The target is a bacterial HMA domain-containing protein, whose residues carry no prefix here: MEGTTMVETILRVDGMMCGMCESHINDVVRKTARVNKVTSSHTKGETVIVSEQPVDVETLKAAIAETGYTVTGVQTRPYEKKGFFSFLKK

The starting binder is an antibody Fv, with heavy (H:) and light (L:) chains each numbered sequentially: VH: EVQLLESGGGLVQPGGSLRLSCAASGFTFSDYMMAWVRQAPGKGLEWVSRIIRGGSYTHYADSVKGRFTISRDNSKNTLYLQMNSLRAEDTAVYYCAGERFYSPKGSRGSLSLTIEHWGQGTLVTVSS VL: DIQMTQSPSSLSASVGDRVTITCRASQSISSDLAWYQQKPGKAPKLLIYKASSLHTGVPSRFSGSGSGTEFSLTISGLQPDDFATYYCQQDYSAPVTFGQGTKVEIK

Predicted complex (target, then binder):
């Protein structure tokens, strides 16, 4: 059986100026797509999405654009949980 | 006056298909995300599907995924639900619903996404 | 998916009473909770969004409170028009989910 590896999708987002912008983008993503976690950083210009299945990136771009922000880049990779001491127990 | 008017419900055998329509008036239809919510007789409300304003993103409850297709035509102010491979458990009143992102005063940028407009519902009965 | 649990399932009350309905979420939903009123044979209508904000035209005898996992709807001074079934709904995370409903009946 393949593992239950989650997917991490990193969006570069232009137009985030403050914590309010971060909250808006997080709300849009979380309320419109099935995701496990979403976080945004206006200082990095990034939104990080963790989900069990890959998100529909083009659709997410459209939903975010409807709120006035622009997705300019996308990166997808396997998500690995990081526990502080989990690697020491091997 | 805001109005959402569903049609297309009826009696159908298991495995059959129906197409529901929802005609919208009295508000700017293209500004709203639209949804279908159903209510089995004597039961509570169950969200079925959602479509964003431009129509490019759809989302389905697990119970209907692969069998139901939501769509919209903003030029006709109409929402649709194509229901295939119907089962007895799909028997319900189906409500058309209008949702909009809304920032309440004093909420400091936190958005709400709630159903602001409801239709009167159309009954779908799936029975042998 | 986030499970919403309402209590009680039904209650009987008199005109003028104060009634309180509760709603519990299976995980934190911040303040992303709405309340709907549904009368028999009618569509639901929105009462409260964002836990405590009254929707336009809703009488001030309705109030909502709570955050995180515990929420309540209070009707102060129950009126004949308030006999209905009430549903909570989280809009924190897709898919949206509803409580099972609370029926408010007249004594």
């Amino acid at each position: 059986m393949e593992g239950t590896t989650m997917v991490e999708t990193i969006l570069r987002v232009d137009g985030m100026m403050c914590g309010m912008c971060e909250s808006h983008i997080n709300d849009v993503v979380r309320k419109t797509a099935r995701v496990n976690k979403v976080t945004s950083s206006h200082t990095k210009g990034e939104t990080v999405i963790v989900s069990e299945q890959p998100v529909d990136v083009e659709t997410l771009k459209a939903a975010i654009a409807e709120t006035g922000y622009t997705v300019t880049g996308v990166q997808t990779r396997p998500y690995e949980k990081k526990g502080f001491f989990s690697f020491l127990k091997k | 006056e805001v109005q959402l008017l569903e049609s297309g419900g009826g009696l159908v055998q298991p495995g059959g298909s129906l197409r529901l329509s929802c005609a919208a008036s009295g508000f700017t239809f293209s500004d709203y995300m639209m949804a279908w919510v159903r209510q089995a007789p004597g039961k509570g409300l169950e969200w079925v599907s959602r479509i964003i304003r431009g129509g490019s993103y759809t989302h389905y409850a697990d119970s209907v995924k692969g069998r139901f297709t939501i769509s919209r035509d903003n030029s006709k102010n109409t929402l649709y639900l194509q229901m295939n491979s119907l089962r007895a458990e799909d028997t319900a009143v189906y409500y058309c619903a209008g949702e909009r992102f809304y920032s309440p005063k004093g909420s400091r940028g936190s958005l709400s996404l709630t159903i602001e407009h409801w239709g009167q519902g159309t009954l779908v009965t799936v029975s042998s | 998916d986030i499970q919403m649990t309402q209590s009680p399932s039904s209650l009987s009350a008199s005109v003028g009473d104060r009634v309180t309905i509760t709603c519990r979420a299976s995980q934190s939903i911040s303040s992303d909770l709405a309340w709907y009123q549904q009368k028999p044979g009618k569509a639901p209508k929105l009462l409260i969004y964002k836990a405590s904000s009254l929707h336009t035209g809703v009488p001030s005898r309705f109030s909502g409170s709570g955050s995180g996992t515990e929420f309540s709807l209070t009707i102060s001074g129950l009126q004949p028009d308030d006999f209905a079934t009430y549903y909570c709904q989280q809009d924190y995370s897709a898919p949206v989910t509803f409580g099972q409903g609370t029926k408010v009946e007249i004594k």

All structures, and the direction of every change in binding, come from computation and have not been checked by experiment.

What does H:I52L+H:S56R do to the starting design?

Predicted binding is stronger. In CDR-H2, H:I52 only grazes E66, whereas H:L52 rests against A62 and A63 on a target helix. H:R56 loses the backbone hydrogen bond that serine makes to T59 and finds no steady partner. Leucine may fit the small alanines better, but neither mutation is tested alone. This mutant becomes the template, the design on which further mutations are made.

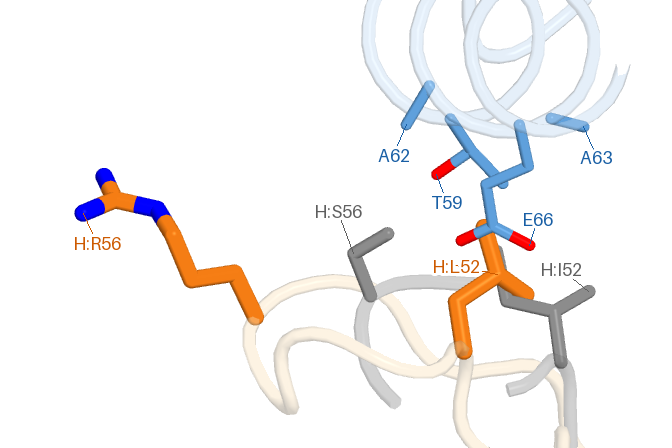
H:I52L+H:S56R near T59, A62, A63 and E66, with old side chains gray, new ones orange and target residues blue. The close-ups each come from a single predicted structure, whose polar contacts are dashed; the description keeps to bonds found in a majority of the models.

How does H:L52V+H:S110M compare?

It scores below the template and is dropped. H:V52 contacts D56 instead of A62 and A63, and H:H59 loses its hold on T32. In CDR-H3, H:S110 brushes S23, H24 and D27, while methionine makes no lasting contact. Lost helix packing is a plausible cause, though either mutation could contribute.

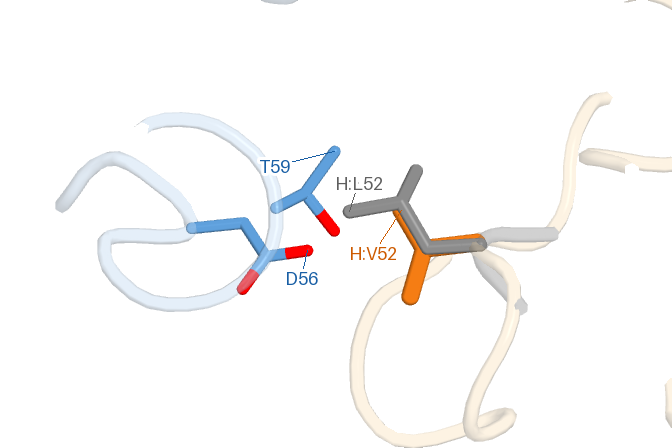
H:L52V with D56 and T59, the old binder overlaid on the new pose.

What happens with L:A94T in CDR-L3?

The calculation disfavors it, so alanine stays. Both residues form a backbone-to-backbone hydrogen bond with R30, but threonine trades packing against T32 and A33 for a hydrogen bond to the K31 backbone. The salt bridge from L:D32 to R30 also disappears. A branched side chain may sit less comfortably this close to the target's main chain.

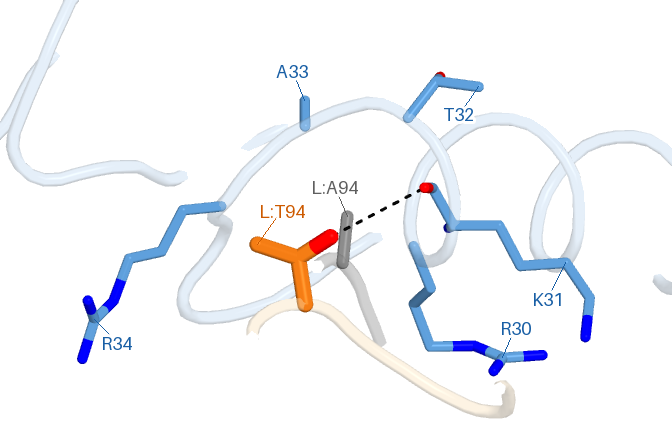
L:A94T beside R30, K31, T32, A33 and R34.

And H:L111S in CDR-H3?

Predicted binding is much weaker. H:L111 lies against H24 and D27, with a hydrogen bond from its backbone to D27. With serine, the binder cannot be placed reliably on the target. The small polar side chain probably cannot cover the helix as leucine does, and leucine is retained.

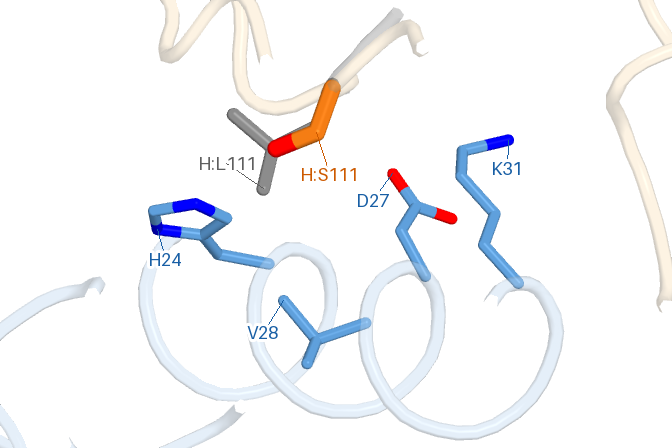
H:L111S with H24, D27, V28 and K31.

What is the effect of L:S93G?

Predicted binding is improved, and the mutation joins the template. L:S93 in CDR-L3 presses against R30, while glycine hardly reaches it, so the contacts do not explain the gain. One possibility is that glycine's backbone freedom helps its neighbors, L:Y92 and L:A94, settle around R30.

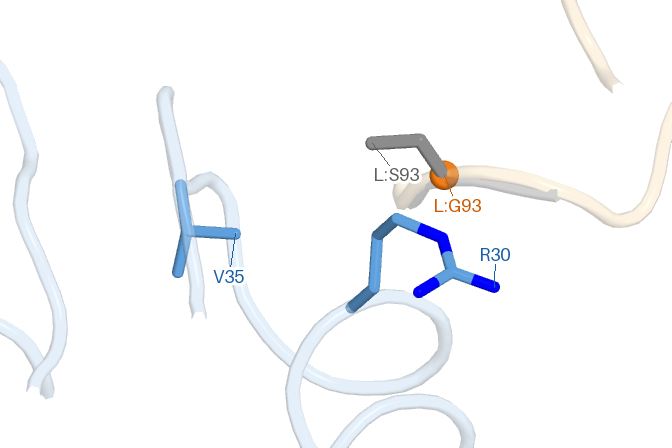
L:S93G near R30 and V35.

How does L:Y92L fare next door?

It scores far below the template and is discarded. L:Y92 lies against R30 and hydrogen-bonds to it through the backbone, whereas the leucine mutant yields no dependable model of the complex. Flat aromatic rings pair well with arginine, and hydrophobicity alone may be no substitute.

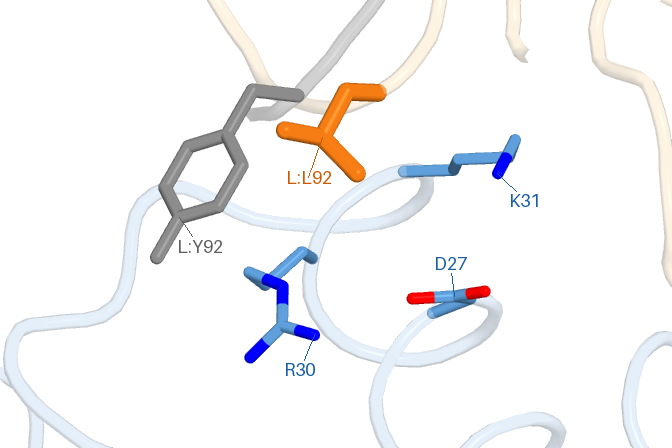
L:Y92L with D27, R30 and K31.

What about an acid there, L:Y92E?

Predicted binding is sharply reduced, so tyrosine remains. Glutamate preserves both the backbone hydrogen bond and the packing with R30, and it adds a salt bridge to that arginine. These contacts do not account for the drop. Perhaps the charge pair fails to repay the loss of the ring and the cost of stripping water from a carboxylate.

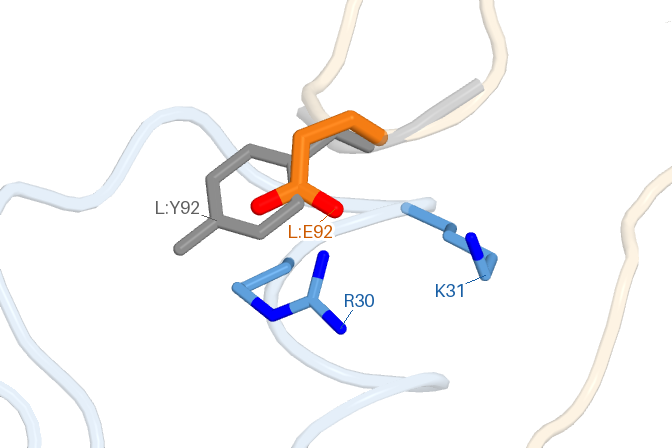
L:Y92E beside R30 and K31.

What does H:L52V do on its own?

It is strongly disfavored by the calculation. In this template H:L52 spans A62, A63 and E66, but valine merely skims T59. H:R53 also loses its backbone hydrogen bond to E66, and H:K65 comes near the like-charged R34. Valine seems too short to seat CDR-H2 on the helix, and leucine is kept.

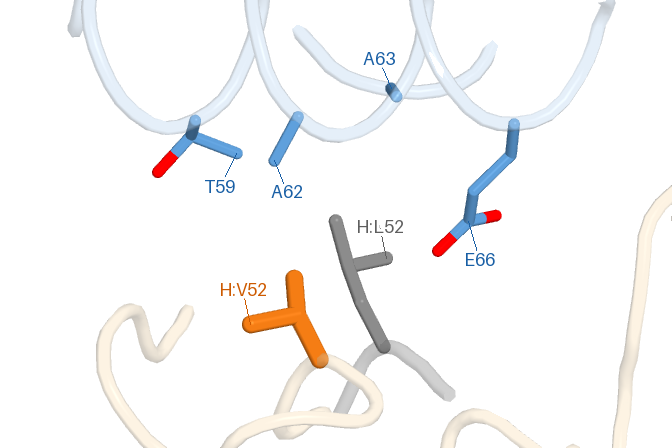
H:L52V with T59, A62, A63 and E66.

Where does H:L113M land?

Below the template, which keeps its leucine. Both side chains at this CDR-H3 position lean on K31, although the mutant loses a backbone hydrogen bond from H:G109 to S23. The local contacts offer no clear reason, but the more flexible methionine may support the loop less firmly.

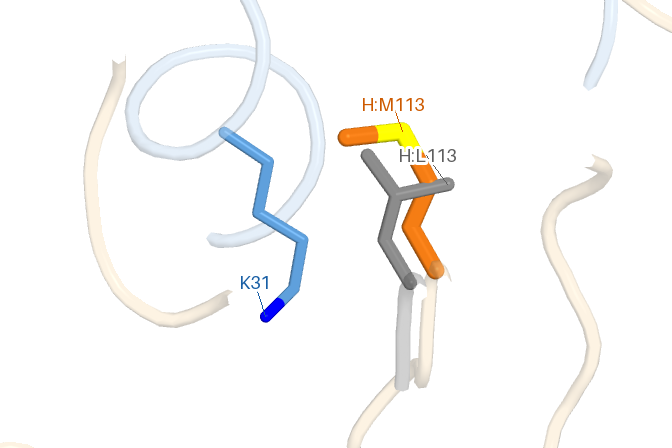
H:L113M next to K31.

How does the shorter acid, L:Y92D, behave?

Predicted binding is weaker, and the mutant is set aside. Aspartate retains the backbone hydrogen bond to R30 and gains a salt bridge with it, but gives up tyrosine's packing. Again, opposite charge appears not to replace the ring. The contacts leave open why aspartate costs less than glutamate.

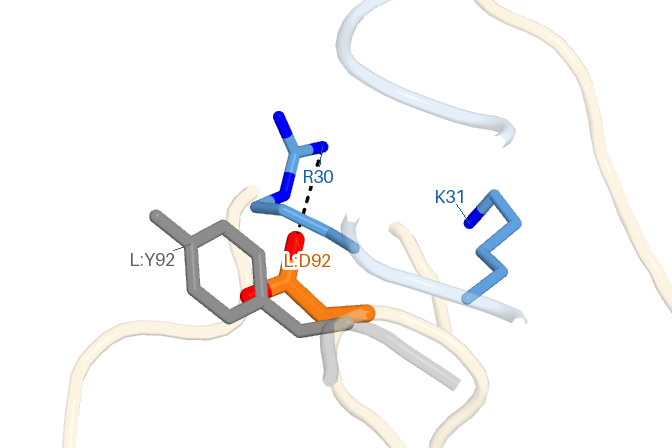
L:Y92D beside R30 and K31.

What follows from H:L111E?

The mutant scores far below the template and is not kept. Like leucine, glutamate lies against H24 and D27 and bonds to D27 through its backbone, though the H:G109 bond to S23 is lost. Placing a negative charge against the acidic D27 is the likely penalty. Together with the serine result, this suggests a need for nonpolar bulk.

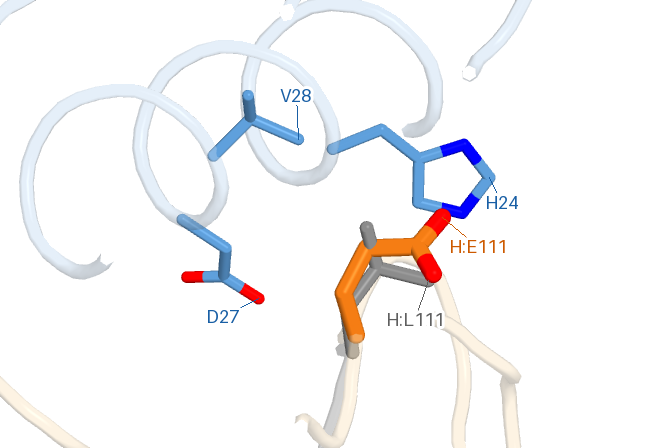
H:L111E with H24, D27 and V28.

What does L:D91N change?

Predicted binding is greatly reduced, so aspartate stays. L:D91 in CDR-L3 holds K31 with a salt bridge and a backbone hydrogen bond, while asparagine leaves the binder's placement uncertain. Because the two residues are nearly the same size, the missing negative charge is the probable cause.

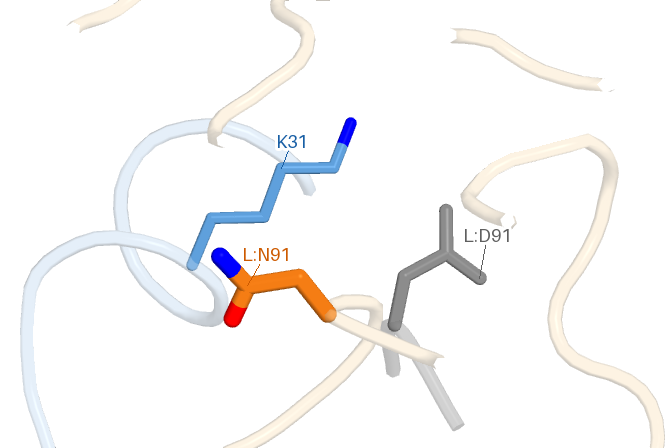
L:D91N next to K31.

How does the calculation treat H:H59L in CDR-H2?

It disfavors the mutation, and the template stands. Histidine hydrogen-bonds to the T32 backbone and touches T59, whereas leucine, whose side chain cannot form that bond, lies against R34. H:R50 gains a bond to the K31 backbone, but H:K65 approaches R34. The lost polar contact and this repulsion may outweigh the gain.

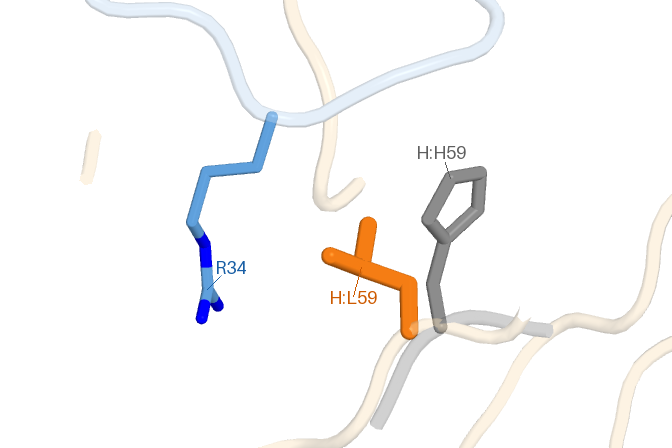
H:H59L with R34, the old binder overlaid on the new pose.

What comes of H:Y57P in the same loop?

It scores above the template and takes its place. Tyrosine covers E58, T59 and A62, while proline makes only glancing contact with T59. Around it, however, H:R56 gains a salt bridge to D56, the H:G54 backbone bonds to E66, and H:R50 bonds to the K31 backbone. Proline's rigidity, or removal of the bulky ring, may let the loop present these neighbors better.

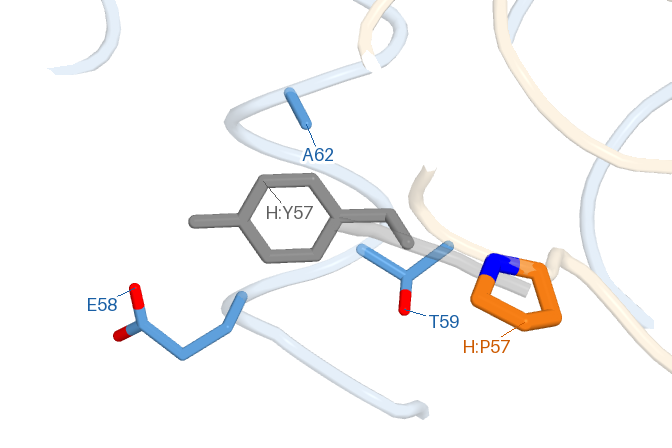
H:Y57P near E58, T59 and A62.

What about the pair H:G109M+L:Y92W?

Predicted binding is essentially unchanged, and the pair is not adopted. In CDR-H3, H:G109 has a backbone hydrogen bond to H24. Methionine bonds to S23 instead and reaches the target's M20, while H:R108 picks up H24. L:W92 reproduces tyrosine's contacts with R30. The added methionine packing brings no evident net benefit in this combination.

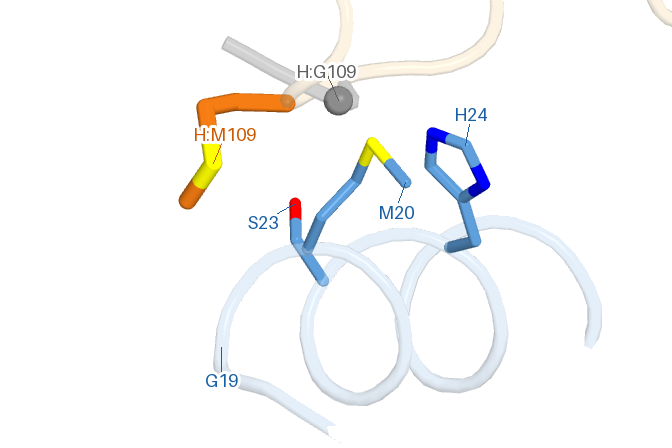
H:G109M with G19, M20, S23 and H24.

How does L:Y92Q turn out?

Predicted binding is reduced, and tyrosine is retained. Glutamine makes a hydrogen bond to R30 in place of tyrosine's packing and backbone bond, and L:D32 loses its salt bridge to R30. A neutral polar side chain apparently positions this arginine less well than a ring does.

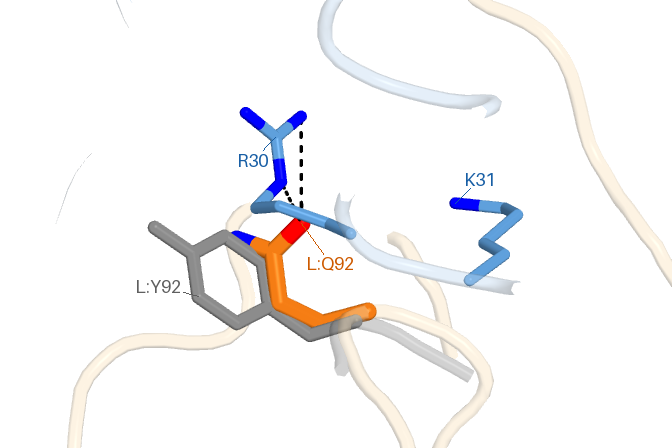
L:Y92Q beside R30 and K31.

And L:Y92W by itself?

It scores about level with the template, which stays as it is. Tryptophan keeps both the packing against R30 and the backbone hydrogen bond. Since leucine, glutamate, aspartate and glutamine all fall short, an aromatic face looks like the feature that matters, with no apparent need for tyrosine's hydroxyl.

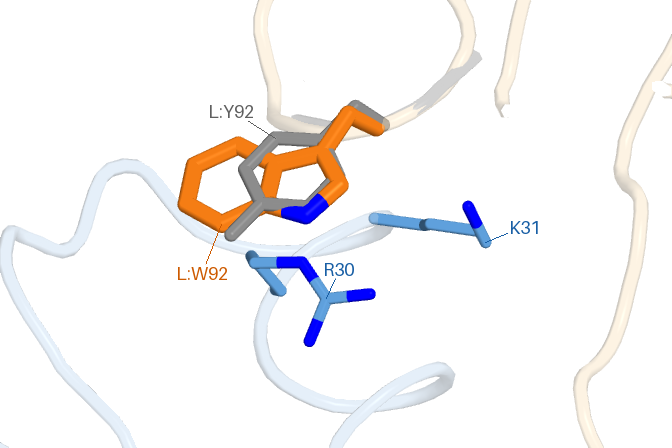
L:Y92W beside R30 and K31.

Which design comes out best overall?

The template carrying H:I52L+H:S56R+H:Y57P+L:S93G scores far above the starting design and has a confidently modelled interface. Its sequence is: VH: EVQLLESGGGLVQPGGSLRLSCAASGFTFSDYMMAWVRQAPGKGLEWVSRILRGGRPTHYADSVKGRFTISRDNSKNTLYLQMNSLRAEDTAVYYCAGERFYSPKGSRGSLSLTIEHWGQGTLVTVSS VL: DIQMTQSPSSLSASVGDRVTITCRASQSISSDLAWYQQKPGKAPKLLIYKASSLHTGVPSRFSGSGSGTEFSLTISGLQPDDFATYYCQQDYGAPVTFGQGTKVEIK

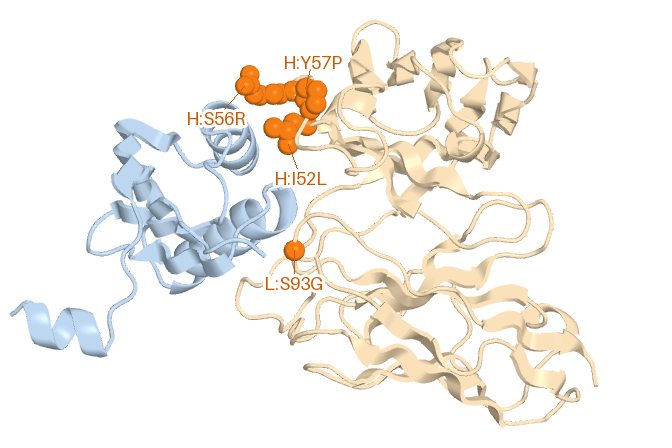
The whole final complex, with the target pale blue, the binder pale orange and side chains that differ from the start shown as orange spheres.

What does this target want from a binder?

Around R30 and K31, the predictions favor an acid at L:D91 for the lysine and an aromatic ring, tyrosine or tryptophan, at L:Y92 for the arginine. L:D32 forms salt bridges to both target residues. Small residues suit L:G93 and L:A94, and leucine is preferred to methionine at H:L113.

On the target's helices, the predictions favor nonpolar side chains with enough reach: H:L111 against H24 and D27, and H:L52 across A62, A63 and E66. CDR-H2 does best with H:P57 and H:H59, in an arrangement where H:R53 pairs with E66 and H:R56 with D56.

They argue against shortening H:L52, making H:L111 small or acidic, neutralizing L:D91 and removing the ring from L:Y92. An added salt bridge need not improve predicted binding, and a residue that touches the target less can still be favored, so each mutation is best judged together with its whole loop.